Engineer: The site on this Pseudomonadota D-xylose 1-dehydrogenase mixes greasy side chains with acidic and basic ones, across helices and loops. How does a nanobody cover the nonpolar parts while accommodating the charges?

The target sequence is MPQAAYATYPSLNGRTVFITGGASGIGATFVDTFHAQGCKVAFVDLDEAAGQALAAKLGAATAWFRRCDVTDADALQAAIKDAAAALGPITVLINNVANDTRQVAAEVTPEAWRKGLAVNLDPTFIASTTVYPIMKAAGGGAIVNLSSINSILTPGELPTYSAAKGAIDSLSKSLARAWGVDHIRVNALSPGWVITPRQLELWLTPEAEADWEKLTALKDRIMPDDIARAALFLAADDSRMMTGQNMIVDAGRT

The starting nanobody is QVQLVESGGGLVQAGGSLRLSCAASGRGLRVYGAGWFRQAPGKEREFVAVVMMGTGETDYAHSVKGRFTISRDNAKNTVYLQMNSLKPEDTAVYYCAVLARLEGERIRPYWGQGTQVTVSS

Predicted starting complex, target first:
């Protein structure tokens, strides 16, 4: 097929977007994709070198980066407020940080459980409540919470991650109902198996290829750009009546 | 058809270095990601390193971190593996793999024939 012409969203031009985990993987694609739509993009990540390089590529007038561990609530809150001071009011929030390290369920300690939630769940709530007064004062906004098809498939080697992603699905609906009066939309976005460096390790094996072929309806591979285009739609005015939903982009896996 | 040409293998003393290359070609070929895997005799194939061709983002097996570096040249659809501080346990057949699309086809993996790396003690 020839290269498809993809949508642009005039309502995104000039808006300030805050993205967690923006220096790598799907997050870096979000940063590039929103910036290409005319957004000013603020992002945080643990990888300082990658984040600085990406921000430099995009330019200081329209990109802002800070190294931040999102499990540090005070640091995350400060980064959001400082980004808004630097780039203007944040009206799009993308909550993207996650860690899907495999576990043996019977061996997960309470401490490991808490650490898993601190990475996979808490930052979504903390970032959302931090941005809320900014969005309310600006007359509205859109929050996109990265979930996963693993909130539905619930594999046994991912108990903490799957619980966190199920909680994100529920939290998105709860916040959508609480904040709709303030013109703030909140949606979950659930990717399937997306080709990233982490997934190339798994995807380039014959076993993973056979599983993909067996388990999906669309046989082409999901790329980070496919997820980013869904995120653009959820952030743009074109989805003005969509809130409290979970958009699944998984080639028909679930 | 996709053609993968691997080169750079051979025999090297422990502590030495080798640089592997993998060049991909095909009509209208677009490469999205590439990597190196290895298989020692009697063992399962294992992941070594990968790179995203567009962003340059990488990941490595723990056993090779700090010693091996993967890189790419998008203009040539070529991926490289610089292997430093080689150890006898690095001895294996090294396979290049790419995730790519030929004109008019879906994205799928393609594998090279492999190149032998032997590290003598």
């Amino acid at each position: 097929m020839p290269q498809a012409a993809y949508a642009t969203y005039p309502s995104l031009n000039g808006r300030t977007v805050f993205i967690t985990g923006g220096a790598s993987g799907i997050g870096a694609t979000f940063v590039d994709t929103f910036h290409a739509q005319g957004c000013k993009v603020a992002f945080v990540d643990l990888d300082e070198a990658a984040g600085q390089a990406l921000a430099a590529k995009l330019g200081a007038a329209t990109a802002w980066f800070r190294r931040c561990d999102v499990t540090d609530a005070d640091a995350l809150q400060a980064a959001i407020k400082d980004a808004a001071a630097a780039l203007g009011p944040i009206t799009v929030l993308i909550n993207n940080v996650a860690n899907d390290t495999r576990q043996v369920a019977a061996e997960v300690t309470p401490e490991a459980w808490r650490k898993g939630l601190a990475v996979n769940l808490d930052p979504t709530f903390i970032a959302s409540t931090t941005v809320y007064p900014i969005m309310k004062a600006a007359g509205g906004g859109a929050i996109v919470n990265l979930s996963s098809i693993n909130s539905i498939l619930t594999p046994g080697e991912l108990p903490t991650y799957s619980a966190a992603k199920g909680a994100i699905d529920s939290l998105s609906k709860s916040l959508a109902r609480a904040w709709g009066v303030d013109h703030i939309r909140v949606n979950a976005l659930s990717p399937g198996w997306v080709i990233t460096p982490r997934q190339l390790e798994l995807w380039l094996t014959p076993e993973a290829e056979a599983d993909w072929e067996k388990l999906t309806a669309l046989k082409d591979r999901i790329m980070p750009d496919d997820i980013a285009r869904a995120a653009l739609f959820l952030a743009a005015d074109d989805s003005r009546m969509m809130t409290g939903q979970n958009m699944i982009v998984d080639a028909g896996r679930t | 058809q996709v053609q993968l040409v691997e080169s750079g293998g051979g025999l090297v003393q422990a502590g030495g270095s080798l640089r592997l290359s993998c060049a991909a070609s095909g009509r209208g070929l677009r490469v999205y990601g590439a990597g190196w895997f290895r298989q020692a005799p009697g063992k399962e194939r294992e992941f070594v390193a990968v790179v995203m061709m567009g962003t340059g983002e990488t990941d490595y097996a723990h056993s090779v971190k700090g010693r091996f570096t993967i890189s790419r040249d998008n203009a040539k659809n070529t991926v490289y593996l610089q292997m430093n501080s080689l150890k006898p346990e690095d001895t294996a057949v090294y396979y290049c793999a790419v995730l790519a699309r030929l004109e008019g086809e879906r994205i799928r993996p393609y594998w090279g024939q492999g190149t032998q790396v032997t590290v003598s003690s």

Analyst: All structures and outcomes here are computed predictions, not assay measurements. Numbering runs sequentially along each chain, without an antibody scheme. Each round is compared with the parent sequence, the best design so far.

Engineer: Round one combines L99Y, R101K and R106H in CDR3. What do the original residues touch?

Analyst: Leu99 rests on the target's Ile195 and Leu200, and Arg101 forms a salt bridge with its Asp220. Arg106 pairs with Glu209 and Glu213 and lies against Lys219 and Asp220, near the like charge of Arg221. The combination is predicted to diminish binding. No reliable pose emerges, and the blame cannot be divided among the mutations.

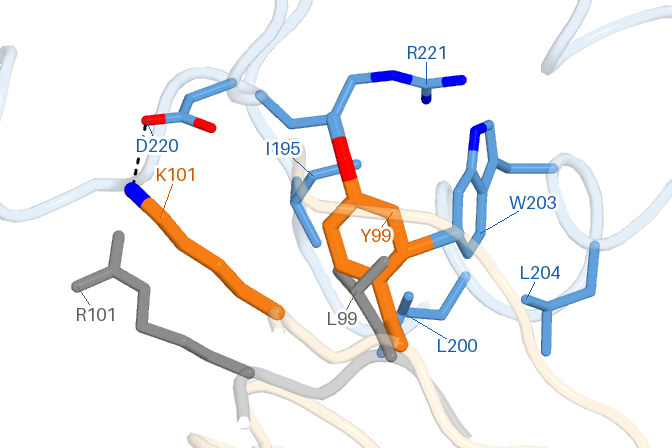
L99Y and R101K near target Ile195, Leu200 and Asp220, with old side chains gray, new ones orange and target residues blue. Each close-up shows one of several predicted models, with close polar atoms joined by dashes; the discussion ignores those that don't recur across predictions.

Engineer: What about E57V, in CDR2?

Analyst: Glu57 contacts the target's Ser24 and Pro197 and hydrogen-bonds to the Gly25 backbone. Valine is predicted to be harmful. It only grazes Ala28 and Pro197. Elsewhere, the binder's Met52 gains contact with Pro224, while Arg106 loses its bridge to Glu209. Valine's short, nonpolar side chain probably cannot replace glutamate's reach and hydrogen bond.

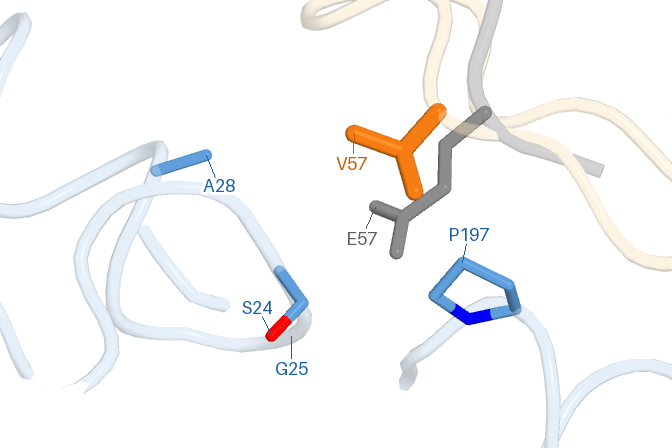
E57V with target Ser24, Gly25, Ala28 and Pro197.

Engineer: And V51F, in the same loop?

Analyst: Val51 hardly meets the target, just brushing Leu200. The mutation is predicted to diminish binding, and the complex has no dependable arrangement. Contacts do not explain this, though the ring might disturb the nanobody's own packing.

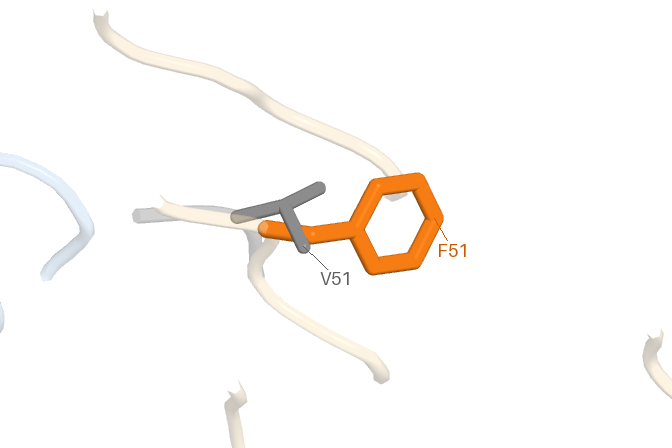
V51F, with no target residue close enough to be drawn.

Engineer: Round four tries L99Q alone.

Analyst: That replaces the leucine lying on the target's Ile195 and Leu200, and it is predicted to be very harmful. The binder has no convincing pose. A polar amide is probably a poor partner for these hydrocarbon side chains.

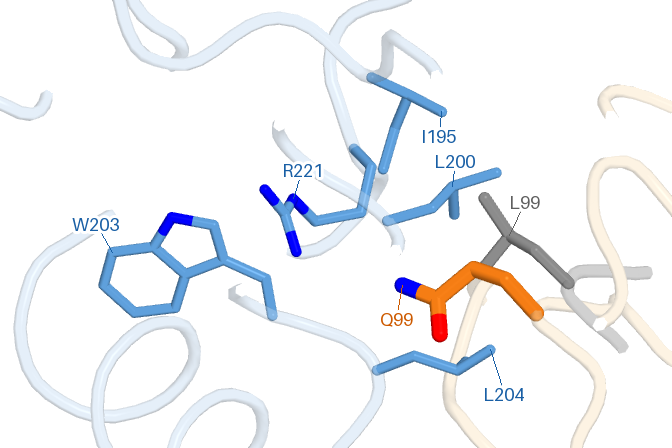
L99Q with target Ile195, Leu200, Trp203, Leu204 and Arg221.

Engineer: How about L99W, G104R and R106Y together?

Analyst: Leu99 covers that same nonpolar patch, Gly104 has no lasting target contact, and Arg106 bridges to Glu209 and Glu213. This set is predicted to diminish binding. Its placement is uncertain. Tryptophan may be too bulky at 99, but the other mutations could also be responsible.

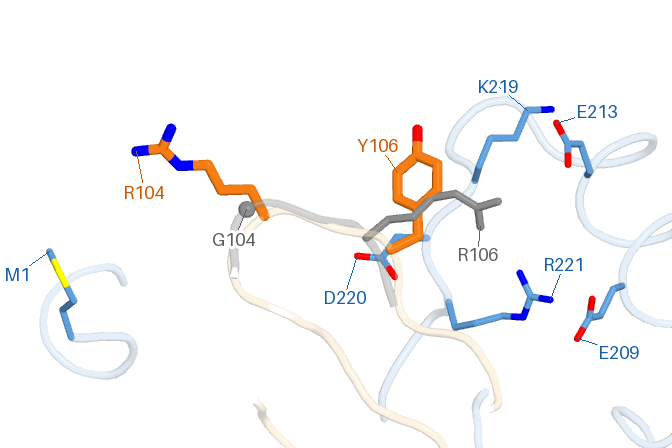
R106Y and G104R with target residues including Glu209, Glu213, Lys219 and Asp220.

Engineer: Next come D59L, E105G and P109A.

Analyst: Asp59 in CDR2 sits near the target's Glu201, acid beside acid. In CDR3, Glu105 makes no consistent contact and Pro109 leans on Glu209. Together the mutations are predicted to boost binding, so all enter the parent sequence. Leu59 packs against Pro197 and Glu201, Gly105 stays uninvolved, and Ala109 skims Leu204 and Glu209. Arg106 loses its Glu209 bridge. Trading charge repulsion for packing at 59 is a plausible reason, although that mutation is not tested alone.

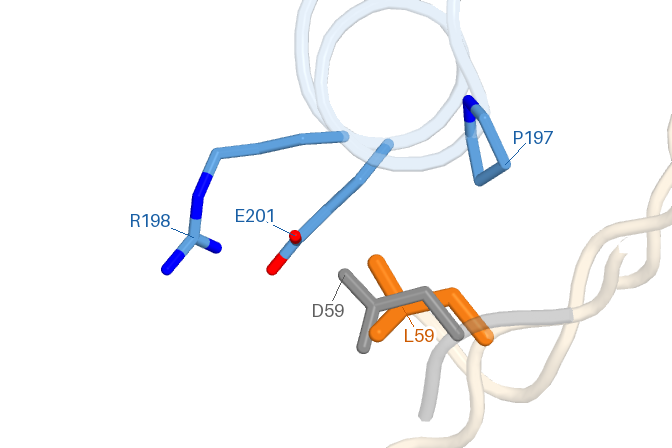
D59L with target Pro197, Arg198 and Glu201.

Engineer: What happens with G33N and I107V?

Analyst: Gly33 in CDR1 lightly touches the target's Leu200. Ile107 in CDR3 lies against Asp220, Arg221 and Met223, and its backbone hydrogen-bonds to Asp220. The pair is predicted to diminish binding sharply, leaving no trustworthy pose. Asparagine may crowd Leu200, valine may cover too little surface, or both.

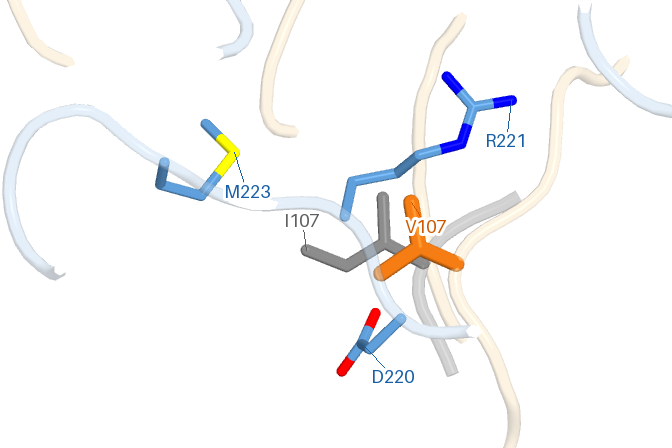
I107V, laid onto the earlier design's pose, with target Asp220, Arg221 and Met223.

Engineer: Round eight tries E57H.

Analyst: The parent sequence has Glu57 against the target's Ser24 and Pro197, bonded to the Gly25 backbone. Histidine is predicted to be harmful. It rests on Ala28 instead, while the binder's Arg108 gains a salt bridge with Glu213. Like valine, it gives up the Gly25 bond, which suggests that this anchor matters.

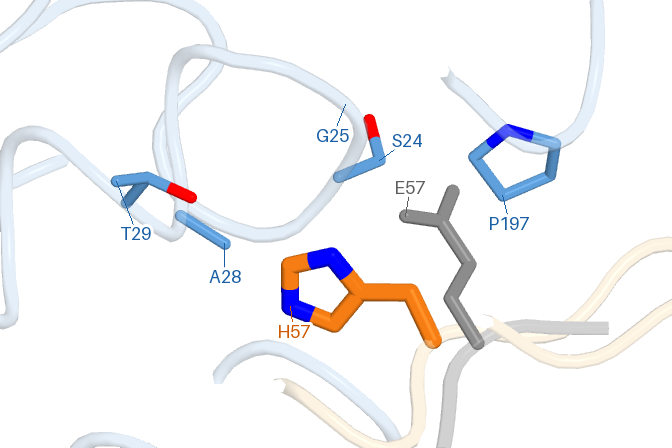
E57H with target Ser24, Gly25, Ala28, Thr29 and Pro197.

Engineer: And I107E?

Analyst: Ile107 spans the target's Asp220, Arg221 and Met223, with its backbone bonded to Asp220. Glutamate there is predicted to diminish binding. It still packs on Asp220 and Arg221 and hydrogen-bonds to the Arg221 backbone, and the binder's Arg108 now touches Glu209. However, the Met223 contact and Asp220 bond disappear, and negative charge lands beside Asp220. Those costs probably outweigh the gains.

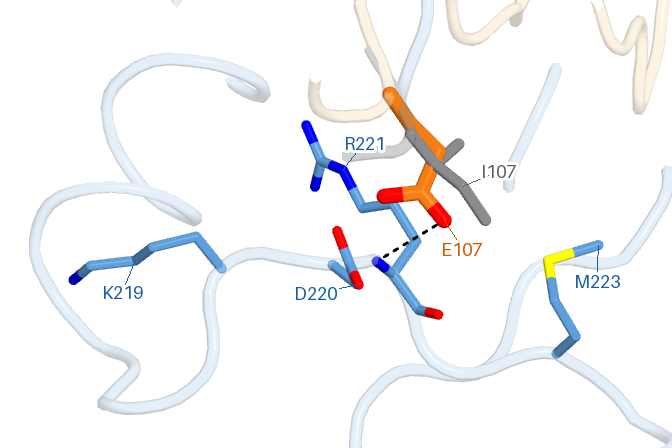
I107E with target Lys219, Asp220, Arg221 and Met223.

Engineer: What does G33A do?

Analyst: Gly33 has only its glancing contact with the target's Leu200. Alanine is predicted to be helpful and joins the parent sequence. It also just grazes Leu200, while the binder's Ala97 loses contact with Leu204 and Leu99 with Leu200. The contacts do not account for the gain, but alanine may steady a backbone that glycine leaves flexible.

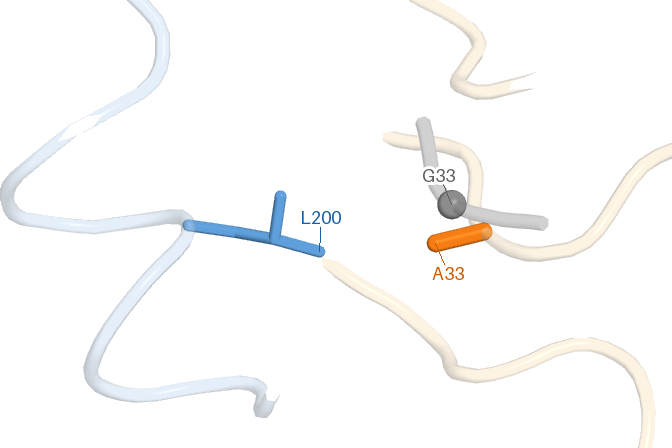
G33A beside target Leu200.

Engineer: Now take Y32W, L59F and L99N.

Analyst: Tyr32 in CDR1 rests on the target's Met223, Leu59 on Pro197 and Glu201, and Leu99 on Ile195. This combination is predicted to be very harmful. No credible pose remains. Asn99 is a suspect because it echoes the polar Gln99, but either larger aromatic residue could contribute.

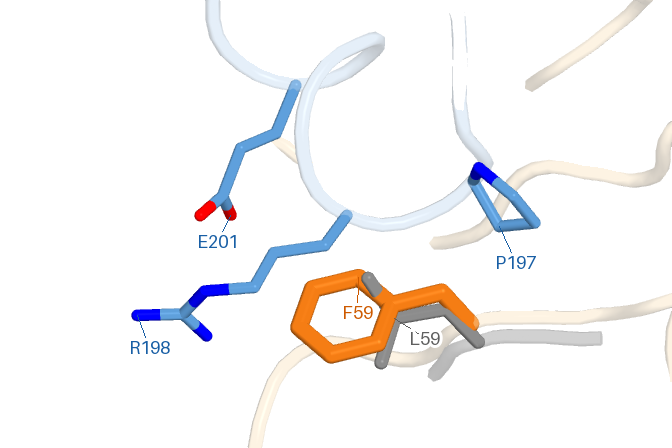
L59F with target Pro197, Arg198 and Glu201.

Engineer: How does M52F fare?

Analyst: In this parent sequence, Met52 in CDR2 sits against the target's Pro197. Phenylalanine is predicted to diminish binding greatly, and the nanobody finds no well-defined position. Both side chains are nonpolar, so shape is the likely issue: methionine can bend where a rigid ring cannot.

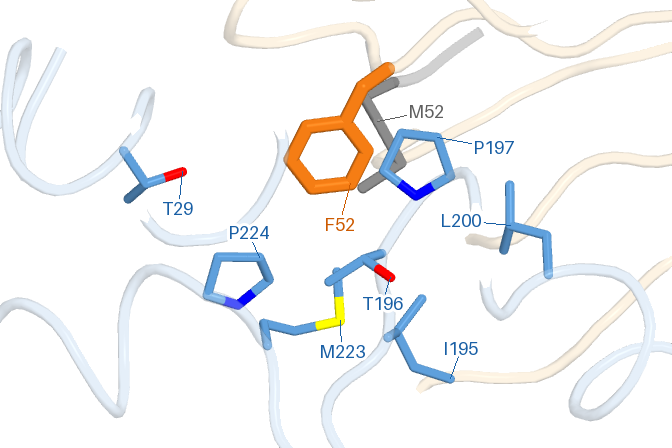
M52F with target residues including Ile195, Thr196, Pro197 and Leu200.

Engineer: What about T58N with R106W?

Analyst: Thr58 in CDR2 has no persistent target contact. Arg106 now bridges to Glu213 and lies against Lys219. These mutations are predicted to boost binding, and both pass into the parent sequence. Asn58 brushes Pro197, Trp106 packs on Lys219 and Asp220, and the binder's Arg108 gains a hydrogen bond to the Lys219 backbone. The indole may suit lysine's hydrocarbon stem while removing positive charge near a basic loop, though neither mutation is isolated. Histidine and tyrosine at 106 come only with Leu99 replacements, so those rounds do not rule out a ring here.

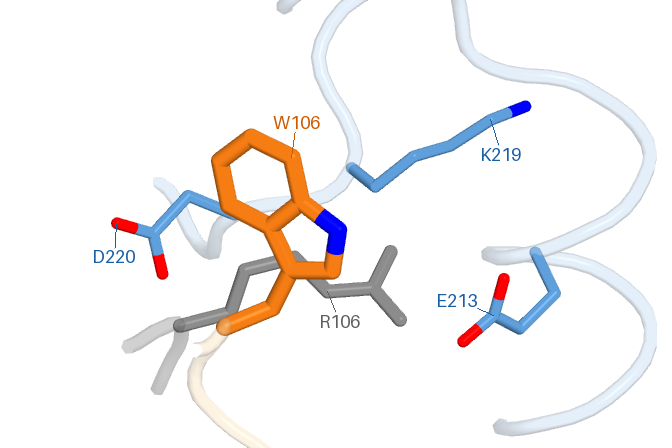
R106W with target Glu213, Lys219 and Asp220.

Engineer: And V50S, in CDR2?

Analyst: Val50 nestles against the target's Pro197 and Leu200. Serine is predicted to be very harmful. It keeps both contacts and adds a hydrogen bond to the Pro197 backbone. The binder's Leu59 also reaches Arg198, but Arg108 loses its Lys219 bond. The new hydrogen bond probably cannot repay the cost of burying a hydroxyl and losing nonpolar bulk.

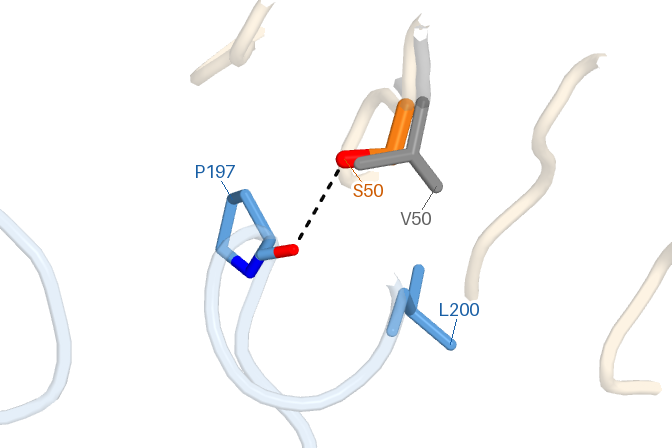
V50S with target Pro197 and Leu200.

Engineer: Which design comes out best overall?

Analyst: The one from round thirteen, carrying G33A, T58N, D59L, E105G, R106W and P109A. It is predicted to bind far better than the start, with moderate confidence in its interface.

Its sequence is QVQLVESGGGLVQAGGSLRLSCAASGRGLRVYAAGWFRQAPGKEREFVAVVMMGTGENLYAHSVKGRFTISRDNAKNTVYLQMNSLKPEDTAVYYCAVLARLEGGWIRAYWGQGTQVTVSS

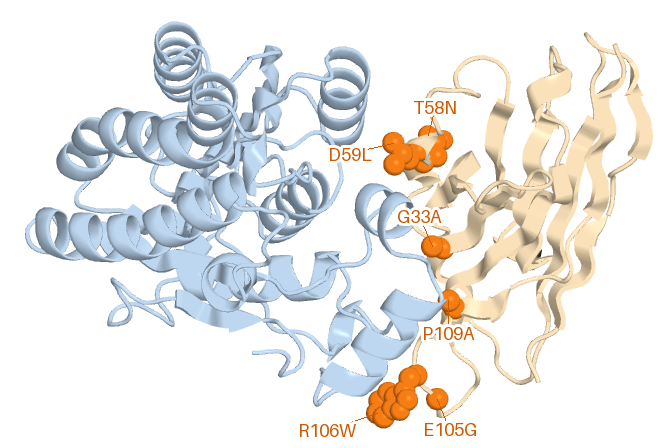
The final complex, with the target pale blue, the binder pale orange and side chains that differ from the start as orange spheres.

Engineer: So what does this target want from a binder?

Analyst: The predictions favor nonpolar side chains of modest size over the target's stretch from Ile195 to Glu201, supplied by the binder's Val50, Met52, Leu59 and Leu99, with a small alanine at 33. Framework Phe47 covers Glu201, while Phe37 and Trp111 cover Leu204.

Along the target's loop from Lys219 to Met223, they favor packing from the binder's Trp106, Ile107 and Tyr32. Polar anchors complete the interface: binder Glu57 to the Gly25 backbone, Arg101 to Asp220, Arg108 to Glu213 and the Lys219 backbone, and the backbones of Ile107 and Ala109 to Asp220 and Glu209, respectively.

They disfavor polar residues at binder positions 50 and 99, phenylalanine at 51 or 52, and losing the hydrogen bond at 57. Acid at 107 is also disfavored, as it probably is at 59, since each faces a target carboxylate.